# Side-chain swaps in a minibinder against a CheW-like protein

The target was a CheW-like domain-containing protein from Acidihalobacter.

Target sequence: MSAIEQRSPYDYLVQLERKCRVASPGLPVAEAQQQQWSGVLFNLAGYELVAPMSEVAEIGDMLPVARLPGVKPWVMGLANMRGNLVAIIDLRRYLFATDASATEAGRLLVIRHGGSLVGLRVDTVIGMRHFLETQRTGDTPSLPPPLEACVVEGFLDQGMVKPVFSIRRLVNDPAFQDAAL

Starting binder sequence: SIIKKAKKLQKKYKISSIELITILGEIIILYQAKKDGKYFDKEYLKIQDKIIEDFVKNRNEYAKSYDELTDDEKEQVEDMKELRKEIIEELKKN

Structure prediction before any mutation:
Amino acid sequence: MSAIEQRSPYDYLVQLERKCRVASPGLPVAEAQQQQWSGVLFNLAGYELVAPMSEVAEIGDMLPVARLPGVKPWVMGLANMRGNLVAIIDLRRYLFATDASATEAGRLLVIRHGGSLVGLRVDTVIGMRHFLETQRTGDTPSLPPPLEACVVEGFLDQGMVKPVFSIRRLVNDPAFQDAAL
Amino acid sequence: SIIKKAKKLQKKYKISSIELITILGEIIILYQAKKDGKYFDKEYLKIQDKIIEDFVKNRNEYAKSYDELTDDEKEQVEDMKELRKEIIEELKKN
């Protein structure tokens, strides 16, 4: 018979908030809890973008890549990440159809795509960012068409909009799903 | 051919080319490691099945166990095991 585990103070606060919603339905959730959206700020081809944290499985350093024959140029190959094979995608090359890769090694945004993990190579990862839902805006800056296709919203932060790069829109694009030559 | 069978499974289960390339790469690398003597036959068979079962499991919910797969998802596992069999037979021909 295991002992009943005591709740942490955090678990107690979460349950209290839920009870307040039921007992006092007039309280806005934002006022009671201050809702936040979290994402990963990164650089790609000179643009600062934010990927939703919920769409990123992990962030890592660039890995050695085994090249593959018969794939599009933006498929760098396969890397071994702690015993799992991960397809590595040169995101700059995919979006901008350029032969010029970045000169730095880059970082990986590891995402889930169906039954596999995929590593998106980006130029740098700046860090995690948190925004209030009230900062969300549909008014995004002018972006090149390939980025614009993956950006439908942003977060207004001190007069500047941080565009949200939608991983979901990226992986659902038929062009992304067609890696073979 | 193997390519035609792979495309049939891609269409049936809506598997992307990136997904397919990744799991085929895992199958090929595991086969080579087995030929190089890195695995006992029992370990090799267990790892072979785990690769495919994890692939199908992760397409739905990451934490879902094999026993919780639906009948259609278990059919996907079996169809992919059959494709793996064809690939290994072709690799043996060298």

All structures and binding changes here came from a computational model judging predicted interfaces, and none was measured.

## Helices 2 and 3 and their neighbouring loops

For Ser16Lys, Asn58Thr and Arg59Glu together, the model expected binding to fall. The first swap put a long, positive side chain in a binder loop, and the others added a β-branched residue and reversed a charge in helix 3. Neither this variant nor the starting design could be placed reliably on the target, so no contact explained the loss. The starting design remained the parent, the best design so far and the basis for the next variant.

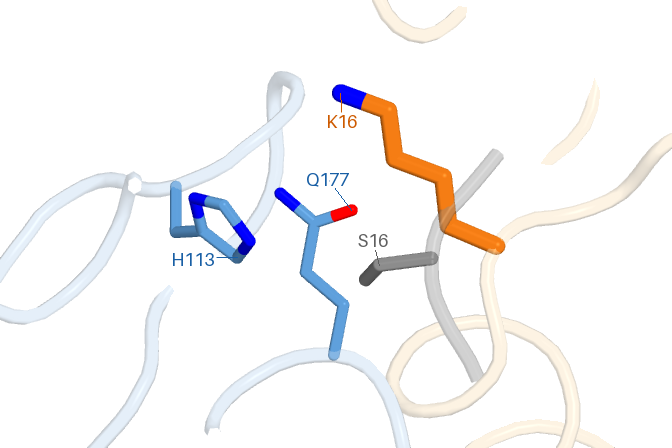
Ser16Lys is shown with target His113 and Gln177, the old side chain in gray, the new in orange and the target residues in blue. The close-ups each come from a single predicted structure, whose polar contacts are dashed; some don't hold up in repeat predictions, and the text doesn't count them.

Ile18Thr, Glu19Asp and Phe55Tyr came next, and the predicted call was worse. Helix 2 lost some hydrophobic surface and had an acidic side chain shortened, while a ring in helix 3 gained a hydroxyl. The docking stayed uncertain, and no single swap could be blamed.

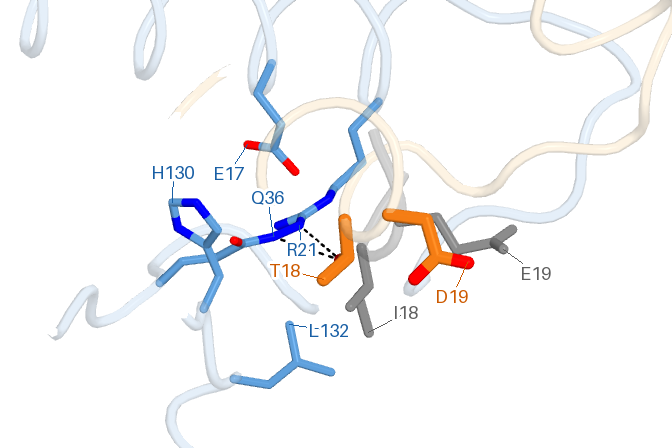
Ile18Thr and Glu19Asp are shown with target Glu17, Arg21, Gln36, His130 and Leu132, the parent overlaid on the variant's pose.

Following Arg59Gly, the binder was predicted to hold the target less tightly. There was again no dependable complex to inspect. Glycine's flexible backbone tends to destabilize helices, so helix 3 may have loosened.

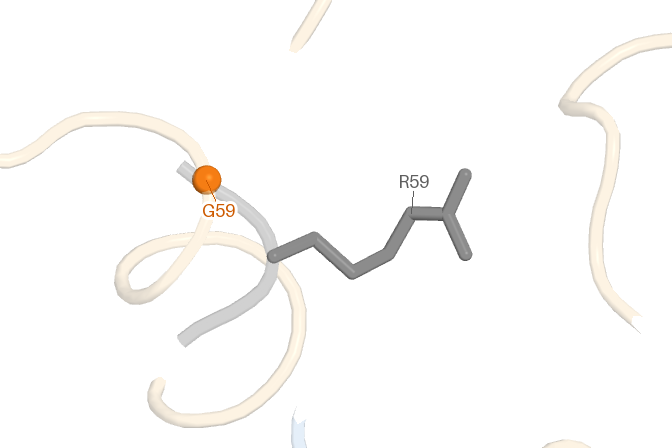
Arg59Gly is shown with the parent overlaid on the variant's pose.

Swapping in methionine with Ile18Met left a weaker predicted binder. This kept the helix 2 position hydrophobic but traded a branched side chain for a longer, flexible one. Shape may therefore have mattered, although neither design docked convincingly enough to show how.

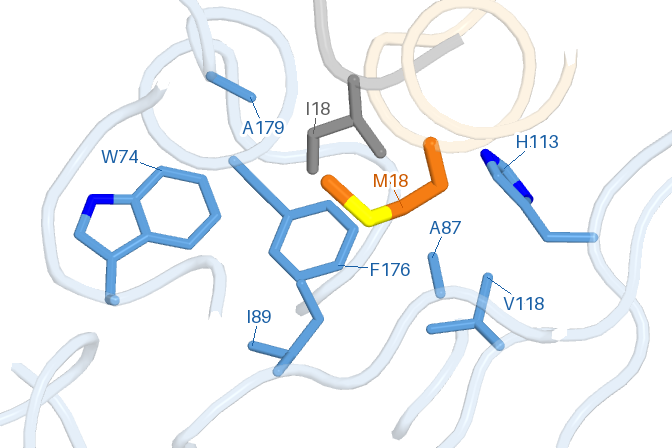
Ile18Met is shown with target Trp74, Ala87, Ile89, His113, Val118, Phe176 and Ala179.

The computed verdict on Tyr62Asp was improved binding, and this variant became the parent. The binder now took a well-defined position on the target, yet Asp62, in the loop after helix 3, made no consistent contact with it. The benefit was presumably indirect: aspartate often suits turns and may have settled this loop better than a bulky ring did.

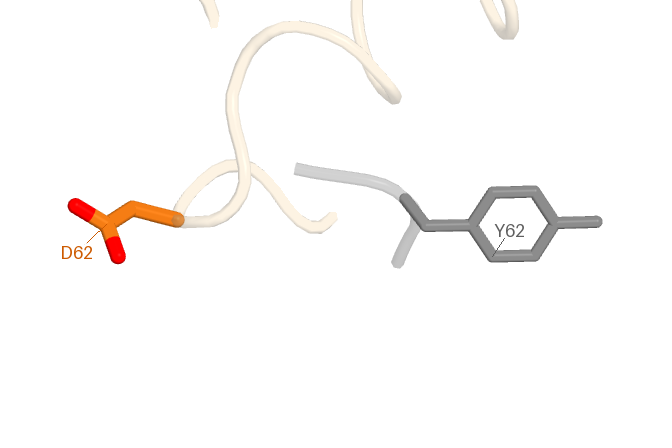
Tyr62Asp is shown with the previous binder overlaid on the variant's pose.

## The binder face toward target Leu85 and Gly114

For Glu26Asn, Ile29Ala and Arg59Ala, the model expected binding to rise sharply, and all three were carried forward. In helix 2, Glu26 had rested against target Leu85. Asn26 kept that contact and added a hydrogen bond to the Leu85 backbone, a job well suited to a short, neutral amide. Ile29 had touched target Ala66, Leu68 and Leu78, whereas the smaller Ala29 met Leu85. In helix 3, Ala59 lay against target Gly114, as the arginine had.

Elsewhere, binder Glu19 gained a contact with target Gly114, while binder Ile21 and Ile28 lost theirs with target Ala179 and Pro69, respectively. The binder seemed to have reseated itself, and the gain could not be assigned to any one swap.

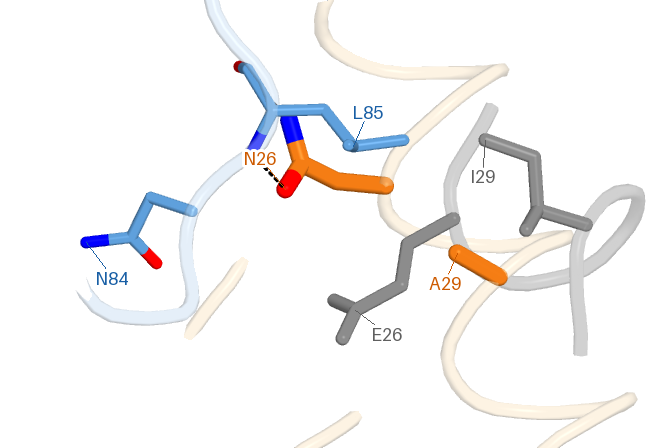
Glu26Asn and Ile29Ala are shown with target Asn84 and Leu85, the previous binder overlaid on the variant's pose.

On Ile51Lys, the model's call was better binding, making this the new parent. The isoleucine in helix 3 had made no lasting contact with the target. Lysine formed hydrogen bonds to target Asn84 and the backbone of Gly83. Its length and terminal amino group probably let it reach polar partners that a hydrocarbon side chain could not satisfy.

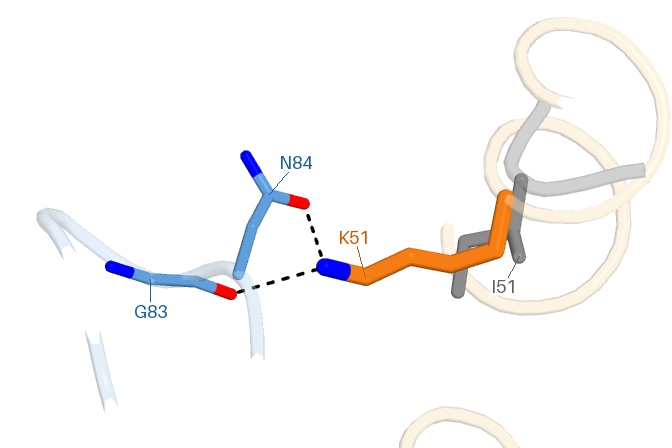
Ile51Lys is shown with target Gly83 and Asn84.

## The scaffold behind the contact face

Following Ile3Pro, the binder was expected to bind far less tightly. Ile3, in helix 1, had no regular partner on the target, yet the variant no longer docked reliably. Proline lacks a backbone amide hydrogen and restricts the chain's geometry, so it may have disturbed the helix or its packing.

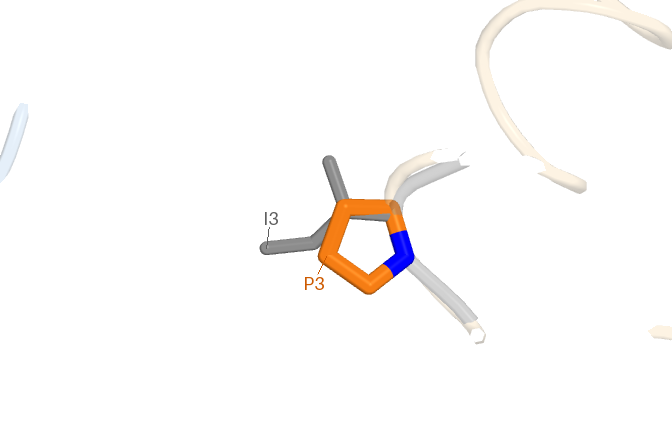
Ile3Pro is shown with the variant overlaid on the parent's pose.

The Glu73Gln swap left a predicted binder about as good as the parent, and it was not kept. Neither side chain at this helix 4 position engaged the target consistently, and the negative charge appeared to matter little.

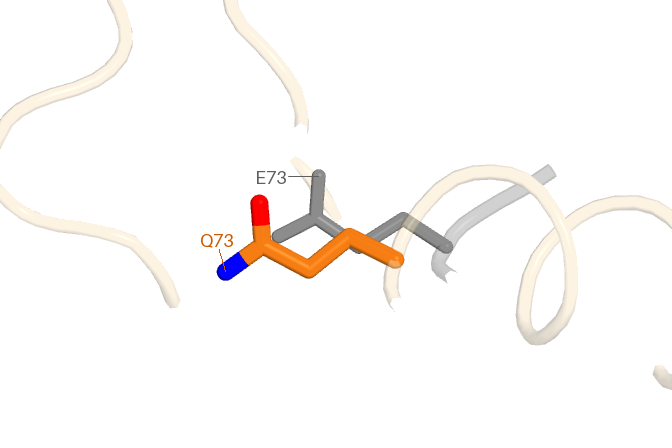
Glu73Gln is shown with no target residue near enough to draw.

The model's verdict on Glu61Pro was reduced binding. This loop position had no stable target contact before or after, so the contacts offered no explanation. Proline may have restricted a backbone shape that the loop needed.

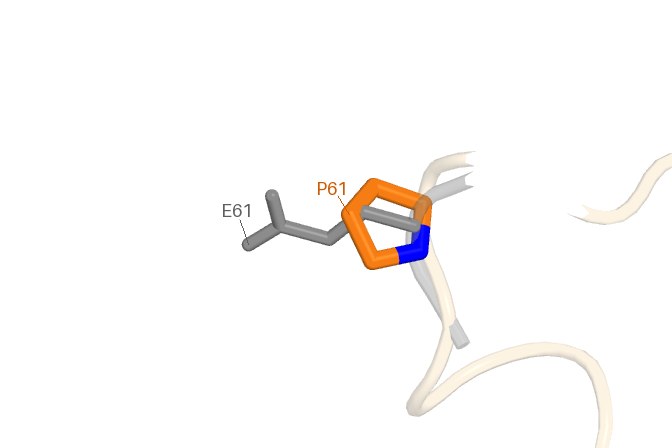
Glu61Pro is shown in close-up.

For Ile23Leu, the model expected binding to drop. Although position 23 lay in helix 2, neither isomer held a contact with the target. Moving the side chain's branch point may have altered how that helix fitted against the rest of the binder.

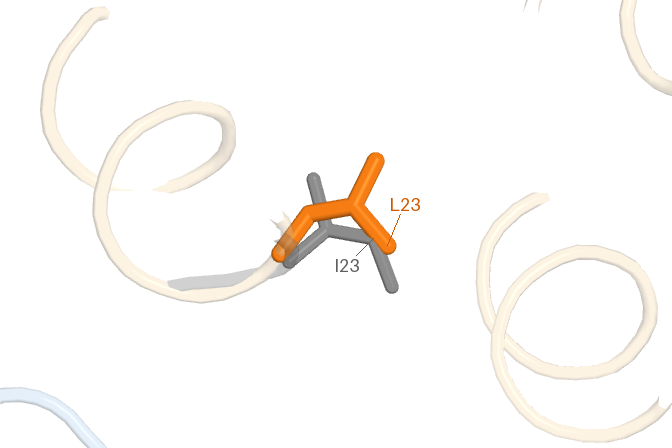
Ile23Leu is shown with no target residue in drawing range.

Met80Leu drew a call of far worse predicted binding. Neither residue, in helix 4, touched the target persistently. One possible reason was that flexible, unbranched methionine fitted a space within the binder that leucine could not.

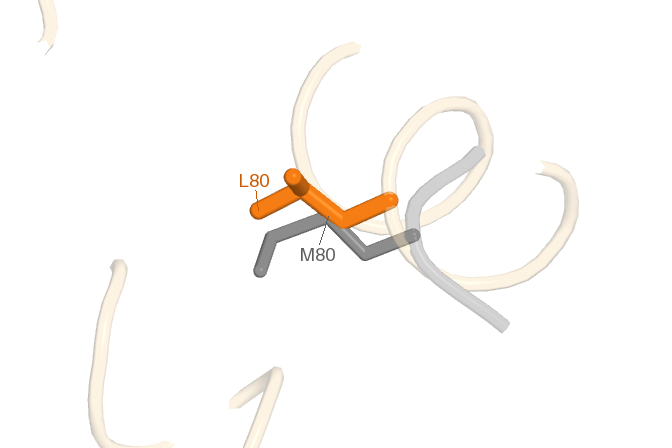
Met80Leu is shown in close-up.

## Helix 2 contacts and the surrounding helices

Following Glu19Leu, the binder was predicted to grip the target much less tightly. Glu19 had lain against target His113 and Gly114 and hydrogen-bonded to the backbone of Gly115. With leucine, no trustworthy placement emerged. Glycines leave their backbone accessible, so this target loop probably favored a polar partner, and leucine's side chain could not supply the hydrogen bond.

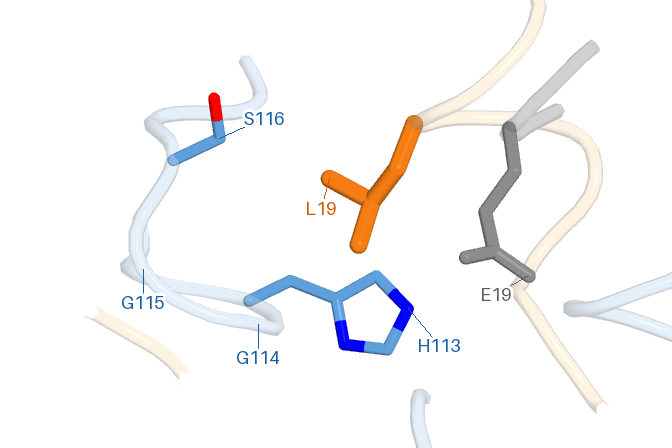
Glu19Leu is shown with target His113, Gly114, Gly115 and Ser116.

Swapping in Lys8Glu, Ile23Leu and Tyr44Phe left a much weaker binder in the model. These positions, in helices 1, 2 and 3, had no sustained target contact in either design, but binder Lys51 lost its hydrogen bond to the backbone of target Gly83. Ile23Leu had been less damaging alone, which suggested that the charge reversal, the lost hydroxyl or the combination added to the cost.

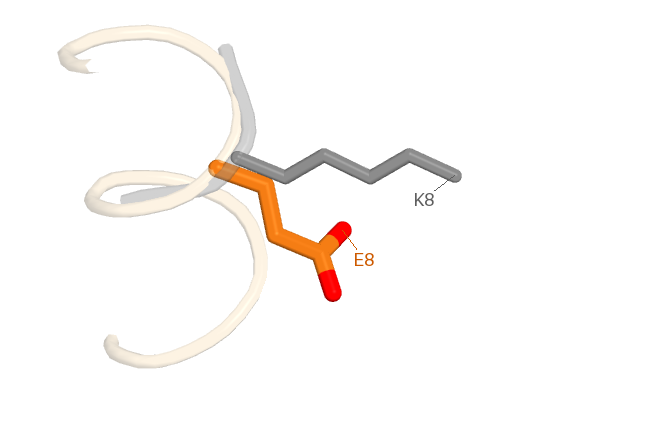
Lys8Glu is shown with no target residue near enough to draw.

The computed verdict on Gln76Glu, Val77Ala and Met80Leu was greatly reduced binding. All three sat in helix 4, without consistent target contacts before or after. Met80Leu alone had produced a large loss and could have accounted for this one; its companions did not rescue it.

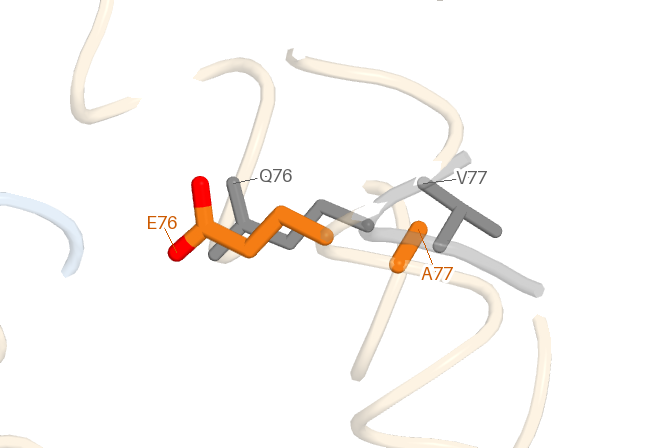
Gln76Glu and Val77Ala are shown in close-up.

For Ile18Phe, the model expected binding to fall steeply. Ile18 had nestled against target Trp74, His113 and Phe176, whereas the variant had no well-defined docking. A ring might seem a natural partner for these aromatic residues, but it was probably too bulky. Together with the earlier losses for methionine and, among other swaps, threonine, this suggested a preference for a compact hydrophobic side chain.

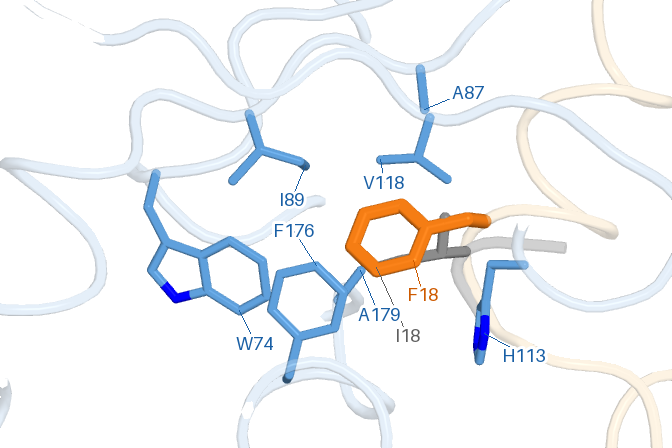
Ile18Phe is shown with target Trp74, Ala87, Ile89, His113, Val118, Phe176 and Ala179.

On Leu45Lys, Ser65Asn and Ile88Val, the predicted call was far worse. The original residues, in helix 3, a loop and helix 4, had no steady hold on the target, and the variant could not be placed with confidence. Charging one hydrophobic position and shrinking another may have weakened the fold, but the swaps were not tested separately.

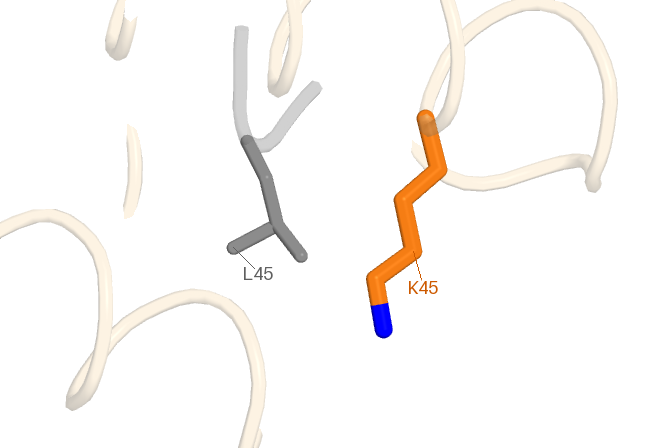
Leu45Lys is shown with the variant overlaid on the parent's pose.

Following Asn26Phe, the binder was expected to bind far more weakly. Asn26 had both touched target Leu85 and hydrogen-bonded to its backbone, and with phenylalanine the docking became uncertain. The ring could not make that bond and may have crowded the site. Glutamate had also lacked the bond, consistent with a small amide fitting best of the three.

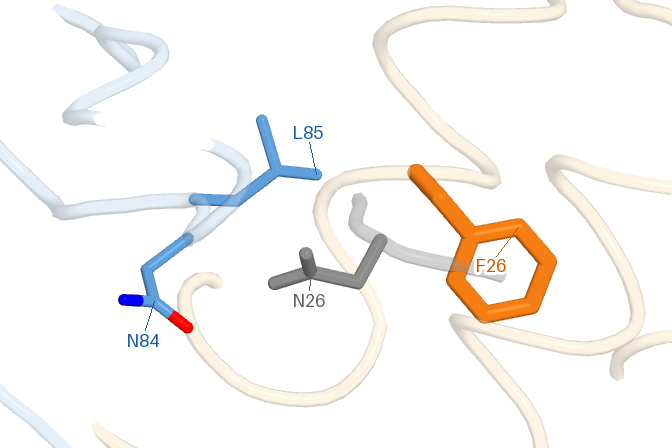
Asn26Phe is shown with target Asn84 and Leu85.

## The interface as a whole

The best design was the Ile51Lys variant, which also carried Tyr62Asp, Glu26Asn, Ile29Ala and Arg59Ala. Its predicted binding was far better than the starting design's, and its interface was modelled with confidence.

Final binder sequence: SIIKKAKKLQKKYKISSIELITILGNIIALYQAKKDGKYFDKEYLKIQDKKIEDFVKNANEDAKSYDELTDDEKEQVEDMKELRKEIIEELKKN

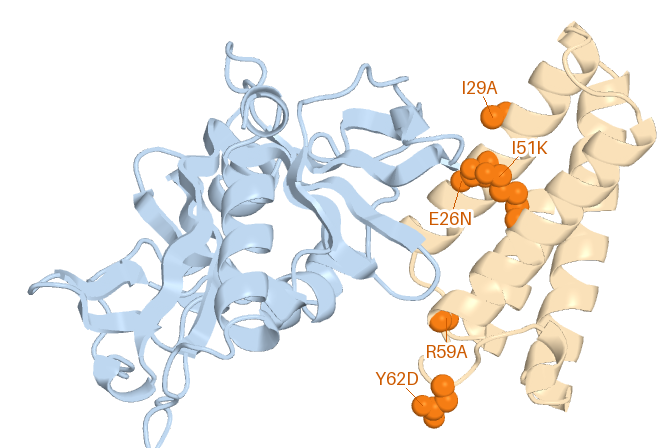
The whole final complex is shown with the target in pale blue, the binder in pale orange and the side chains that differ from the start as orange spheres.

Helix 2 carried much of the modelled interface through Ile18, Glu19, Asn26 and Thr22, the last resting on target Ser116. At its start, binder Ser16 hydrogen-bonded to target His113, while Ser17 made a backbone-to-backbone hydrogen bond with target Gln177 and touched Asp178 and Ala179. From helix 3, Phe55 and Asn58 covered target Gly115, and Ala59 met Gly114. Binder positions 16, 17, 22, 55 and 58 were never changed alone, so their preferences remained open.

The predictions favored a compact, branched hydrophobic residue at binder position 18, against the target's aromatic cluster. Elsewhere they favored polar side chains able to reach the target's backbone: glutamate at 19 for Gly115, asparagine at 26 for Leu85 and lysine at 51 for Gly83. Aspartate was preferred to tyrosine at 62, and alanines at 29 and 59 were favored as a set with Asn26. The predictions argued against bulky rings at 18 or 26, leucine at 19, glycine at 59 and proline at 3 or 61. They also favored keeping Ile23 and Met80, where even conservative swaps were costly without any direct hold on the target.